Client: The target is a PF06133 family protein from Eubacteriales. Its site is a mostly helical surface mixing hydrophobic, polar and charged side chains.

The target sequence is: MDVIEMARQLGKEIQKDERYLDFQKARKESEENEELQKMIADFNLKRIAISQEGGKADRDEDKMQQLNEELREAYDSVMNHPAMMDFNLAKEDMDMMLQRVSAIINASADGEDPDLADYQAGGCGAGGCSGCSGCH

The starting minibinder, 84 residues long, is: MSEERYEELRRRMLAAAEAGEILSPEEVEELVREAKSDPRLLAYAAAVLIAMLERLAREGGSPEKRESHRIALEALNRIDELMF

Predicted starting complex, target first:
Amino acid sequence: MDVIEMARQLGKEIQKDERYLDFQKARKESEENEELQKMIADFNLKRIAISQEGGKADRDEDKMQQLNEELREAYDSVMNHPAMMDFNLAKEDMDMMLQRVSAIINASADGEDPDLADYQAGGCGAGGCSGCSGCH
Amino acid sequence: MSEERYEELRRRMLAAAEAGEILSPEEVEELVREAKSDPRLLAYAAAVLIAMLERLAREGGSPEKRESHRIALEALNRIDELMF
Repeated sequence: MDVIEMARQLGKEIQKDERYLDFQKARKESEENEELQKMIADFNLKRIAISQEGGKADRDEDKMQQLNEELREAYDSVMNHPAMMDFNLAKEDMDMMLQRVSAIINASADGEDPDLADYQAGGCGAGGCSGCSGCH
Repeated sequence: MSEERYEELRRRMLAAAEAGEILSPEEVEELVREAKSDPRLLAYAAAVLIAMLERLAREGGSPEKRESHRIALEALNRIDELMF
């Protein structure tokens, strides 16, 4: 089977994988949770308000302090919401799967053994460290 | 990616958030890059940036602090797009 057809088969298997399905379910439940969506909207409004006040030549320093404190409180509220916690856990599992797949593909293209390759084995030296100049 | 590297970054981010550390532009970009490499770090990186924003707002609006605040807010926007 040619490499492109194998990649299409991989895509089909990803869409059947429990990590993908759990992520899609958790995302839908997060998006449908009205309480959580209001809390995320409030957090976003605080970011916008901070940007607007911070861009003024004559900004109100007490307002800036209040808005930035409220941003932290809004963030804590969102991150402690159960539907957000479920979403983050499911997203982490799916993202880790995709990182492992990517690491195997990249290591194989570099001539390494695909049976030994994993994103957990890919360190600073495996993909070329930007800023560290590992190949110099 | 190793569990040891993850725990090291997690501890450093928690300490930076607690201290309200002011990051340089280069350190902000490294924070974003680190959070992208392991999604478990996204929330801790956001906490660092939020604490930095809060401290900069408390210290006032010199041109240098306004620029640092702008950089941190932009980085927070990028992390929030990955989280939400």

Consultant: Every structure and binding effect here is a computer prediction, not a measurement. Each design is made from the best so far, the incumbent, and compared with it.

Client: Does changing binder Gly60 to Ile impair binding?

Consultant: Yes, predicted binding is severely impaired. Gly60 sits in a loop with no lasting hold on the target. Ile60 meets target Phe23, but with the binder docked differently. Glycine allows backbone turns that isoleucine resists, so the replacement may distort the loop.

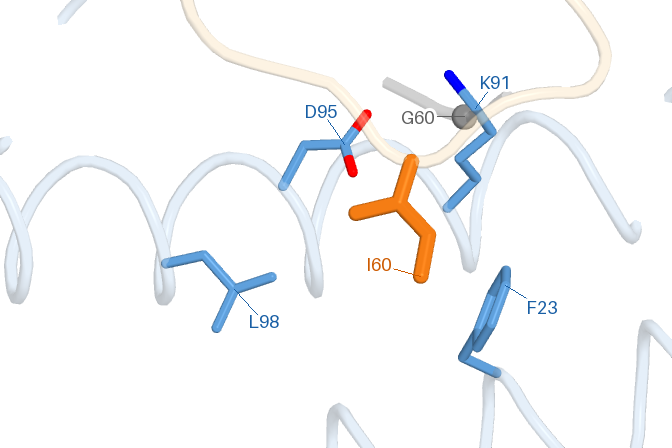
Gly60 to Ile, with the old binder overlaid on the new pose, the old residue gray, the new orange, and target Phe23, Lys91, Asp95 and Leu98 blue. Only one of the repeated predictions is pictured each time, with dashes for its possible hydrogen bonds; the text counts only contacts that most of the models share.

Client: Does Ala46 to Glu strengthen binding?

Consultant: No, modelled binding gets much weaker. Both residues, on the binder's third helix, rest against target Tyr75, but with glutamate, binder Ile50 loses target Leu71. A larger, charged group probably fits poorly beside that aromatic ring, where it may have to shed water.

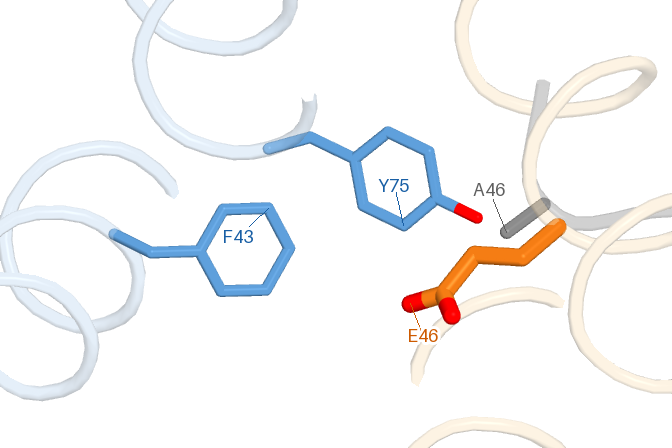
Ala46 to Glu, beside target Phe43 and Tyr75.

Client: With Ala57 to Gly, is binding tightened or loosened?

Consultant: Seemingly neither, in the prediction, so alanine stays. Ala57, further along the third helix, lies against target Asn68, while glycine only grazes target Glu61, Gln65 and Asn68. Binder Ile50 again loses target Leu71, which suggests that this loss alone need not be costly.

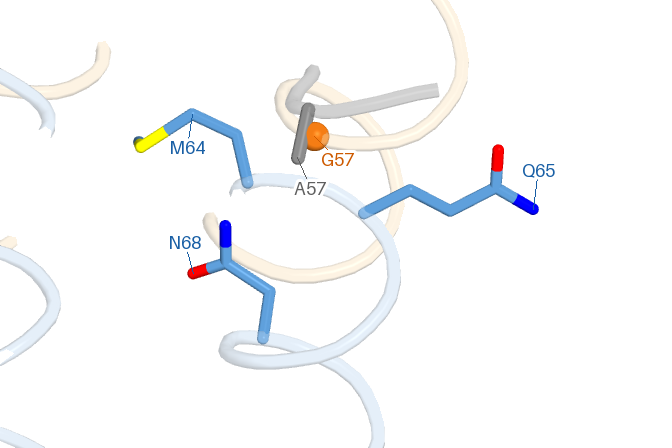
Ala57 to Gly, near target Met64, Gln65 and Asn68.

Client: Does binder Ile50 to Leu impair binding?

Consultant: Yes, computed binding suffers greatly. From the middle of the third helix, Ile50 nestles among target Phe43, Leu71, Arg72 and Tyr75. Leucine keeps only Leu71 and Tyr75, while binder Arg40 loses target Glu92 and binder Leu76 loses target Arg47. The two side chains are the same size, so the position of the branch seems to matter.

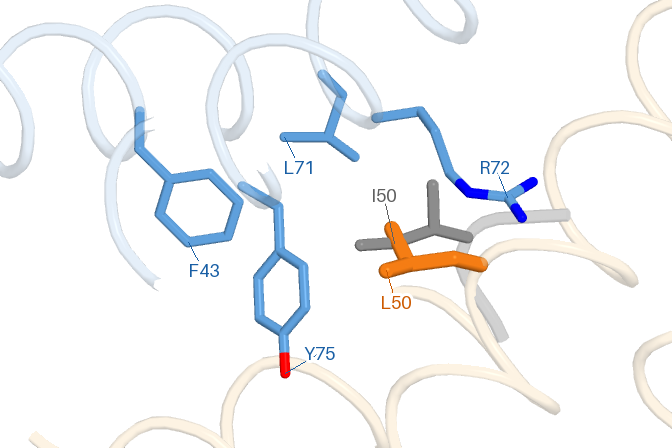
Binder Ile50 to Leu, among target Phe43, Leu71, Arg72 and Tyr75.

Client: Does Leu53 to Gln strengthen binding?

Consultant: No, binding is predicted to be far weaker. Leu53, on the third helix, only brushes target Asn68 and Leu71, yet with glutamine the binder cannot be placed reliably. There are no trustworthy new contacts to read, though a polar amide may be unsuitable so near the target's hydrophobic residues.

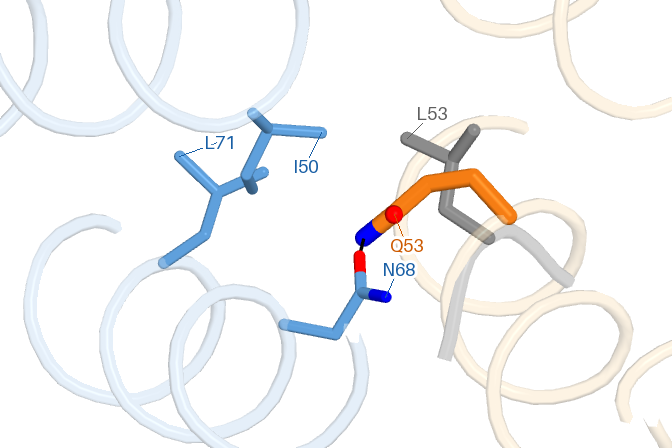
Leu53 to Gln, with target Ile50, Asn68 and Leu71.

Client: With Phe84 to Ala, is binding tightened or loosened?

Consultant: Greatly loosened, by the look of the model. Phe84, at the binder's tail, sets its ring against target Ile40, Phe43, Val78 and Met84. Alanine holds none of them, and binder Ile50 also loses target Leu71. A methyl group is presumably too small to cover this hydrophobic patch.

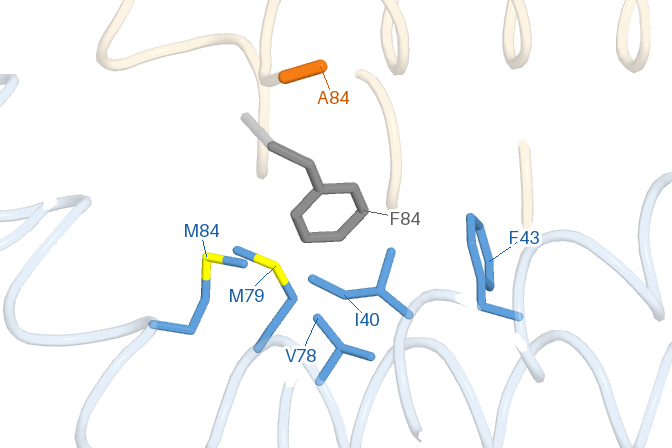
Phe84 to Ala, facing target Ile40, Phe43, Val78, Met79 and Met84.

Client: Does Ala43 to Lys impair binding?

Consultant: No, it improves predicted binding, and this design becomes the incumbent. This third-helix position keeps its backbone hydrogen bond to target Tyr75, and lysine adds a salt bridge to target Glu92. Binder Phe84 also picks up target Met79. The likely benefit is a positive charge on a chain long enough to reach the glutamate.

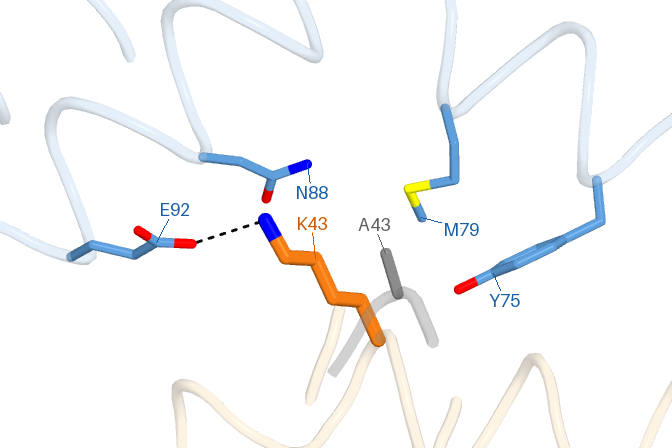
Ala43 to Lys, with target Tyr75, Met79, Asn88 and Glu92.

Client: With Lys43 carried forward, does Ala57 to Leu strengthen binding?

Consultant: No, expected binding falls sharply. Alanine fits against target Asn68, whereas leucine leaves the complex with no dependable arrangement. Since glycine is tolerated here, a reasonable inference is that there is room only for a small residue.

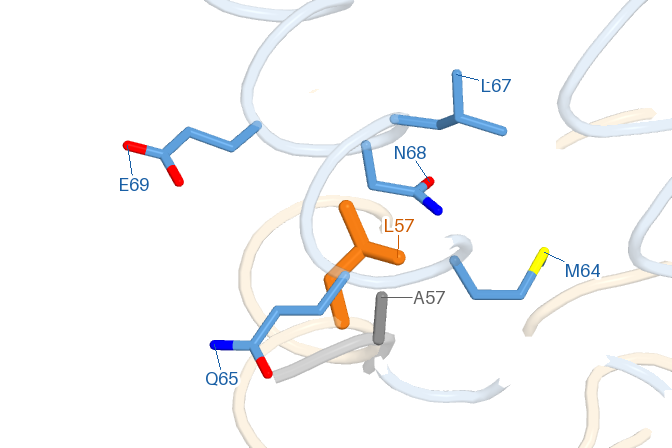
Ala57 to Leu, overlaid on the earlier design's pose, near target Met64, Gln65, Leu67, Asn68 and Glu69.

Client: With binder Met1 to Tyr, is binding tightened or loosened?

Consultant: Apparently neither, as computed, so Met1 remains. At the start of the chain, methionine makes a backbone hydrogen bond to target Gln99. Tyrosine instead leans on target Gln99 and Tyr119, perhaps trading one modest interaction for another of similar worth.

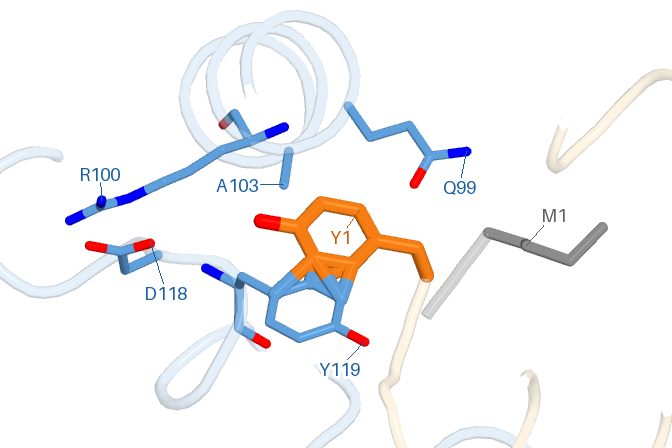
Met1 to Tyr, near target Gln99, Arg100, Ala103, Asp118 and Tyr119.

Client: Does Ala47 to Ile impair binding?

Consultant: No; predicted binding is left intact, and the incumbent stands. On the third helix, Ala47 skims target Tyr75, while isoleucine presses against it. Binder Lys36 gains a backbone hydrogen bond to target Gln99, and binder Pro39 gains target Met96 and Gln99. However, binder Ile50, Met83 and Phe84 lose target Phe43, Met79 and Ile40, respectively. The gains and losses appear to cancel.

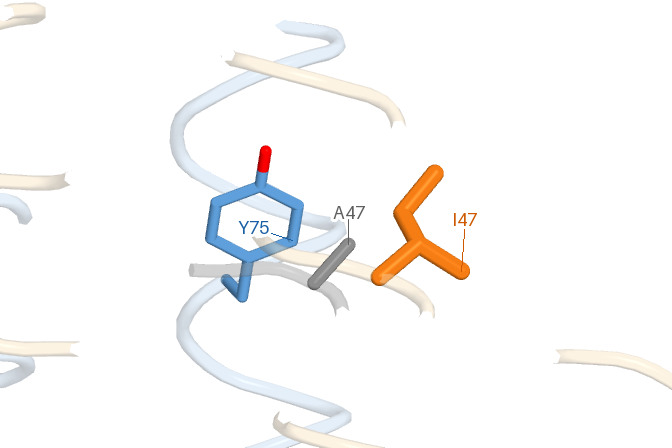
Ala47 to Ile, beside target Tyr75.

Client: Does Lys43 to Gly strengthen binding?

Consultant: No, modelled binding becomes much weaker. The backbone hydrogen bond to target Tyr75 survives, but the salt bridge to target Glu92 goes. Binder Leu73 also loses target Ile50, and binder Phe84 loses target Ile40. Besides removing the charge, glycine may make the helix less stable.

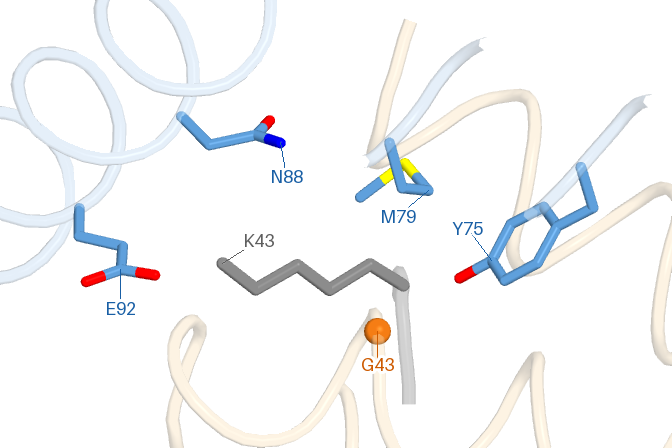
Lys43 to Gly, with target Tyr75, Met79, Asn88 and Glu92.

Client: With Leu53 to Tyr, is binding tightened or loosened?

Consultant: Loosened a great deal, going by the prediction. Leucine's light touch on target Asn68 and Leu71 gives way to a complex too uncertain to interpret. The bulky, rigid ring may not fit, and its hydroxyl, like glutamine's amide, could bring unwelcome polarity.

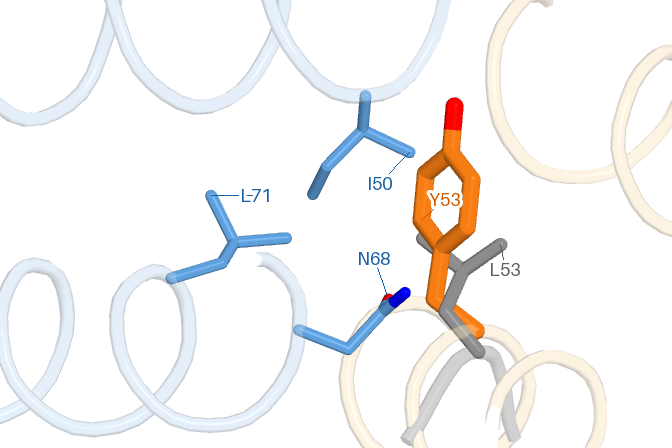
Leu53 to Tyr, near target Ile50, Asn68 and Leu71.

Client: Does Arg40 to Met impair binding?

Consultant: No, computed binding is about the same, and Arg40 is retained. Early in the incumbent's third helix, it lies along target Glu92, Asp95 and Met96. Methionine keeps Glu92 and Met96, while binder Asp80 loses target Phe43. Despite the acidic neighbours, a long, flexible chain seems to count for more here than a positive charge.

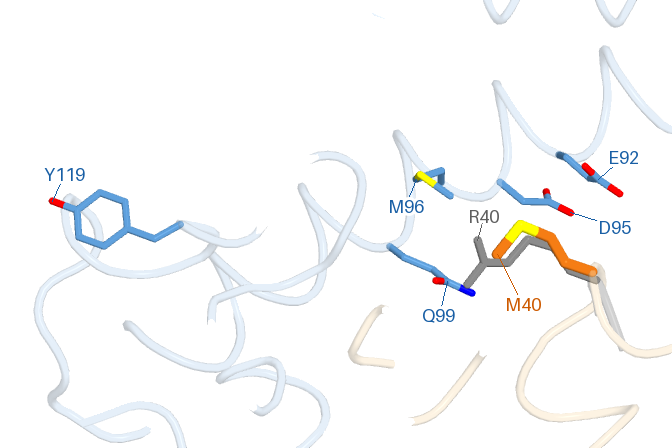
Arg40 to Met, with target Glu92, Asp95, Met96, Gln99 and Tyr119.

Client: Does Leu53 to Ile strengthen binding?

Consultant: No, binding is expected to be far weaker. Isoleucine still grazes target Asn68 but no longer Leu71. Binder Lys43 gains target Met79, and binder Glu54 shifts from target Glu69 to Asn68. Meanwhile binder His69 loses its hydrogen bond to target Asn68, and binder Asp80 its packing against target Arg47. Branching next to the backbone may disturb how the helices sit on the target.

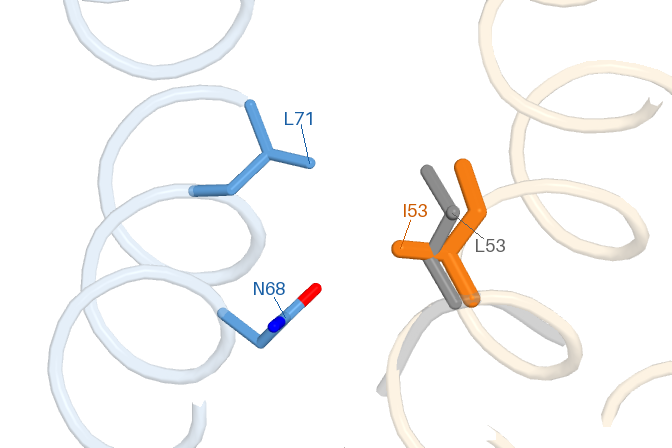
Leu53 to Ile, beside target Asn68 and Leu71.

Client: With Leu53 to Met, is binding tightened or loosened?

Consultant: Tightened, according to the model, so Met53 joins Lys43 in the incumbent. Where leucine hardly reaches target Asn68 and Leu71, methionine settles against target Ile50, which binder Leu73 gives up. Binder Lys36 gains a backbone hydrogen bond to target Gln99, and binder Pro39 gains target Met96 and Gln99. Methionine probably suits this spot by being both nonpolar and unbranched, a combination that leucine, glutamine, tyrosine and isoleucine all lack.

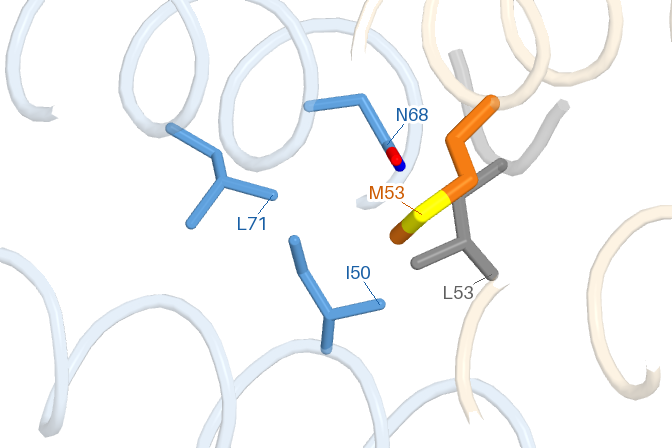
Leu53 to Met, with target Ile50, Asn68 and Leu71.

Client: Does Ser24 to Thr impair binding?

Consultant: No; predicted binding is essentially unchanged, and serine stays. Neither residue makes a persistent contact with the target from this binder loop, so exchanging one small hydroxyl side chain for another plausibly matters little.

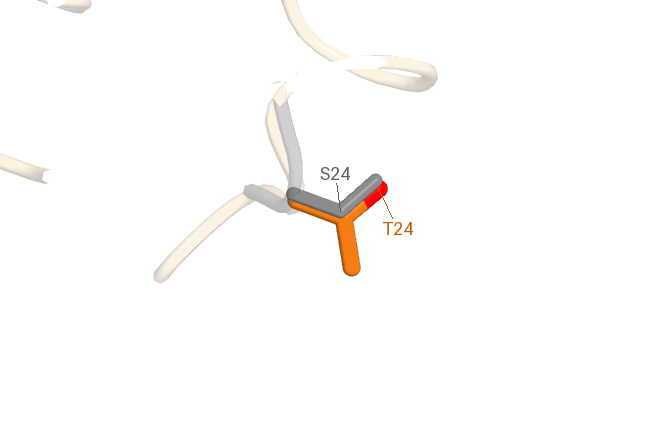
Ser24 to Thr, with no target residue close enough to show.

Client: Does Arg40 to His strengthen binding?

Consultant: No, modelled binding gets weaker. Histidine keeps arginine's contacts with target Glu92 and Met96 and adds a hydrogen bond to target Asp93, while binder Asp38 gains target Met96. These contacts do not explain the decline. Possibly a short, rigid ring suits this helical position less well than flexible arginine or methionine.

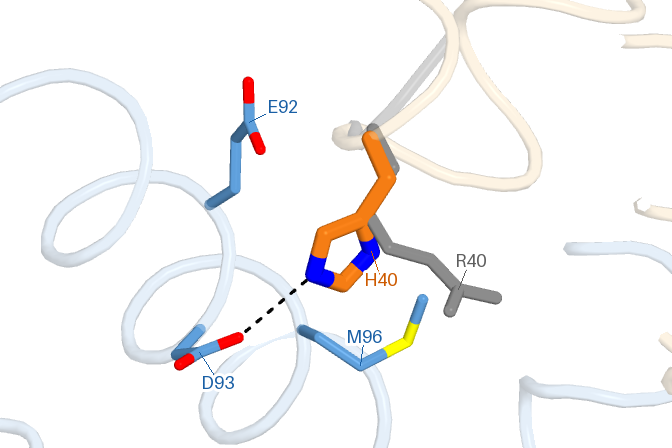
Arg40 to His, near target Glu92, Asp93 and Met96.

Client: With binder Met1 to Ser, is binding tightened or loosened?

Consultant: Loosened, as predicted. In this incumbent, Met1 only skims target Ala121 and Gly122, as does serine. Elsewhere, binder Lys36 loses its backbone hydrogen bond to target Gln99, and binder Pro39 loses target Asp95 and Met96. Given that tyrosine is tolerated, a large side chain may support that region indirectly, though the position's own contacts offer no explanation.

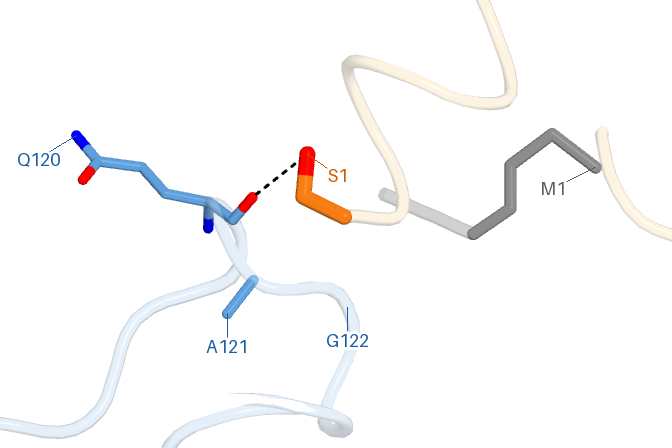
Met1 to Ser, with the old binder overlaid on the new pose, near target Gln120, Ala121 and Gly122.

Client: Does binder Ile50 to Ala impair binding?

Consultant: Yes, computed binding is badly impaired. Alanine keeps none of isoleucine's hold on target Phe43, Leu71, Arg72 and Tyr75. Binder Met53 gains target Leu71, and binder Ala17 gains a backbone hydrogen bond to target Arg72, but binder Lys36 and Pro39 lose target Gln99, and Pro39 also loses target Met96. The replacement probably leaves a hollow that these adjustments cannot fill.

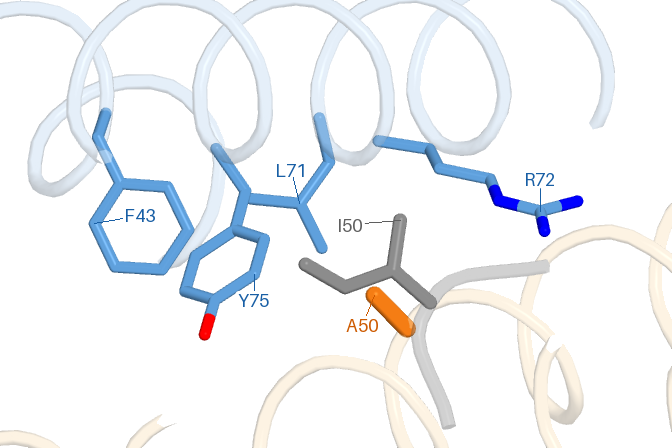
Binder Ile50 to Ala, among target Phe43, Leu71, Arg72 and Tyr75.

Client: Which design ranks best overall?

Consultant: The one combining Ala43 to Lys with Leu53 to Met. Its predicted binding is far better than the starting design's, and its interface is modelled with confidence.

Its sequence is: MSEERYEELRRRMLAAAEAGEILSPEEVEELVREAKSDPRLLKYAAAVLIAMMERLAREGGSPEKRESHRIALEALNRIDELMF

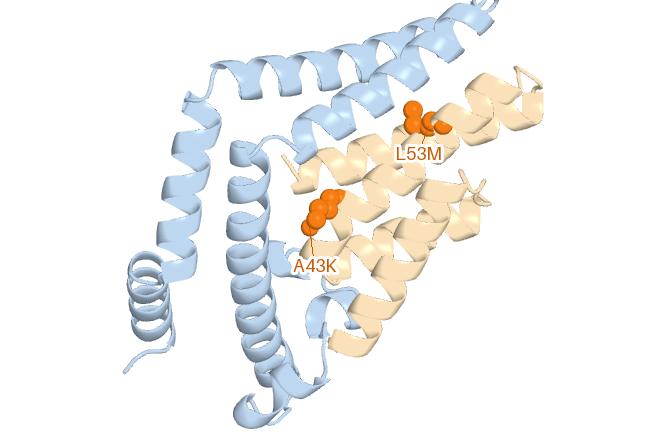
The whole final complex, with the target pale blue, the binder pale orange, and the replaced side chains, Lys43 and Met53, as orange spheres.

Client: What does this target want from a binder?

Consultant: The predictions favor closely fitted hydrophobic side chains: isoleucine at binder position 50 against target Phe43, Leu71, Arg72 and Tyr75, phenylalanine at 84 over target Ile40, Phe43, Val78 and Met84, and flexible methionine at 53 reaching target Ile50. They also favor lysine at 43 to pair with target Glu92, small residues at 46 and 57, a long, flexible chain at 40, and a large residue at 1. Modelled salt bridges from binder Glu54 to target Arg72 and from binder Asp80 to target Arg47 accompany these, though no replacement tests their worth.

The predictions argue against shrinking binder positions 50 or 84, moving the branch at 50, or putting glutamine, tyrosine or isoleucine at 53. They likewise disfavor glutamate at 46, bulk at 57, glycine at 43, histidine at 40, serine at 1, and isoleucine in place of the loop's Gly60.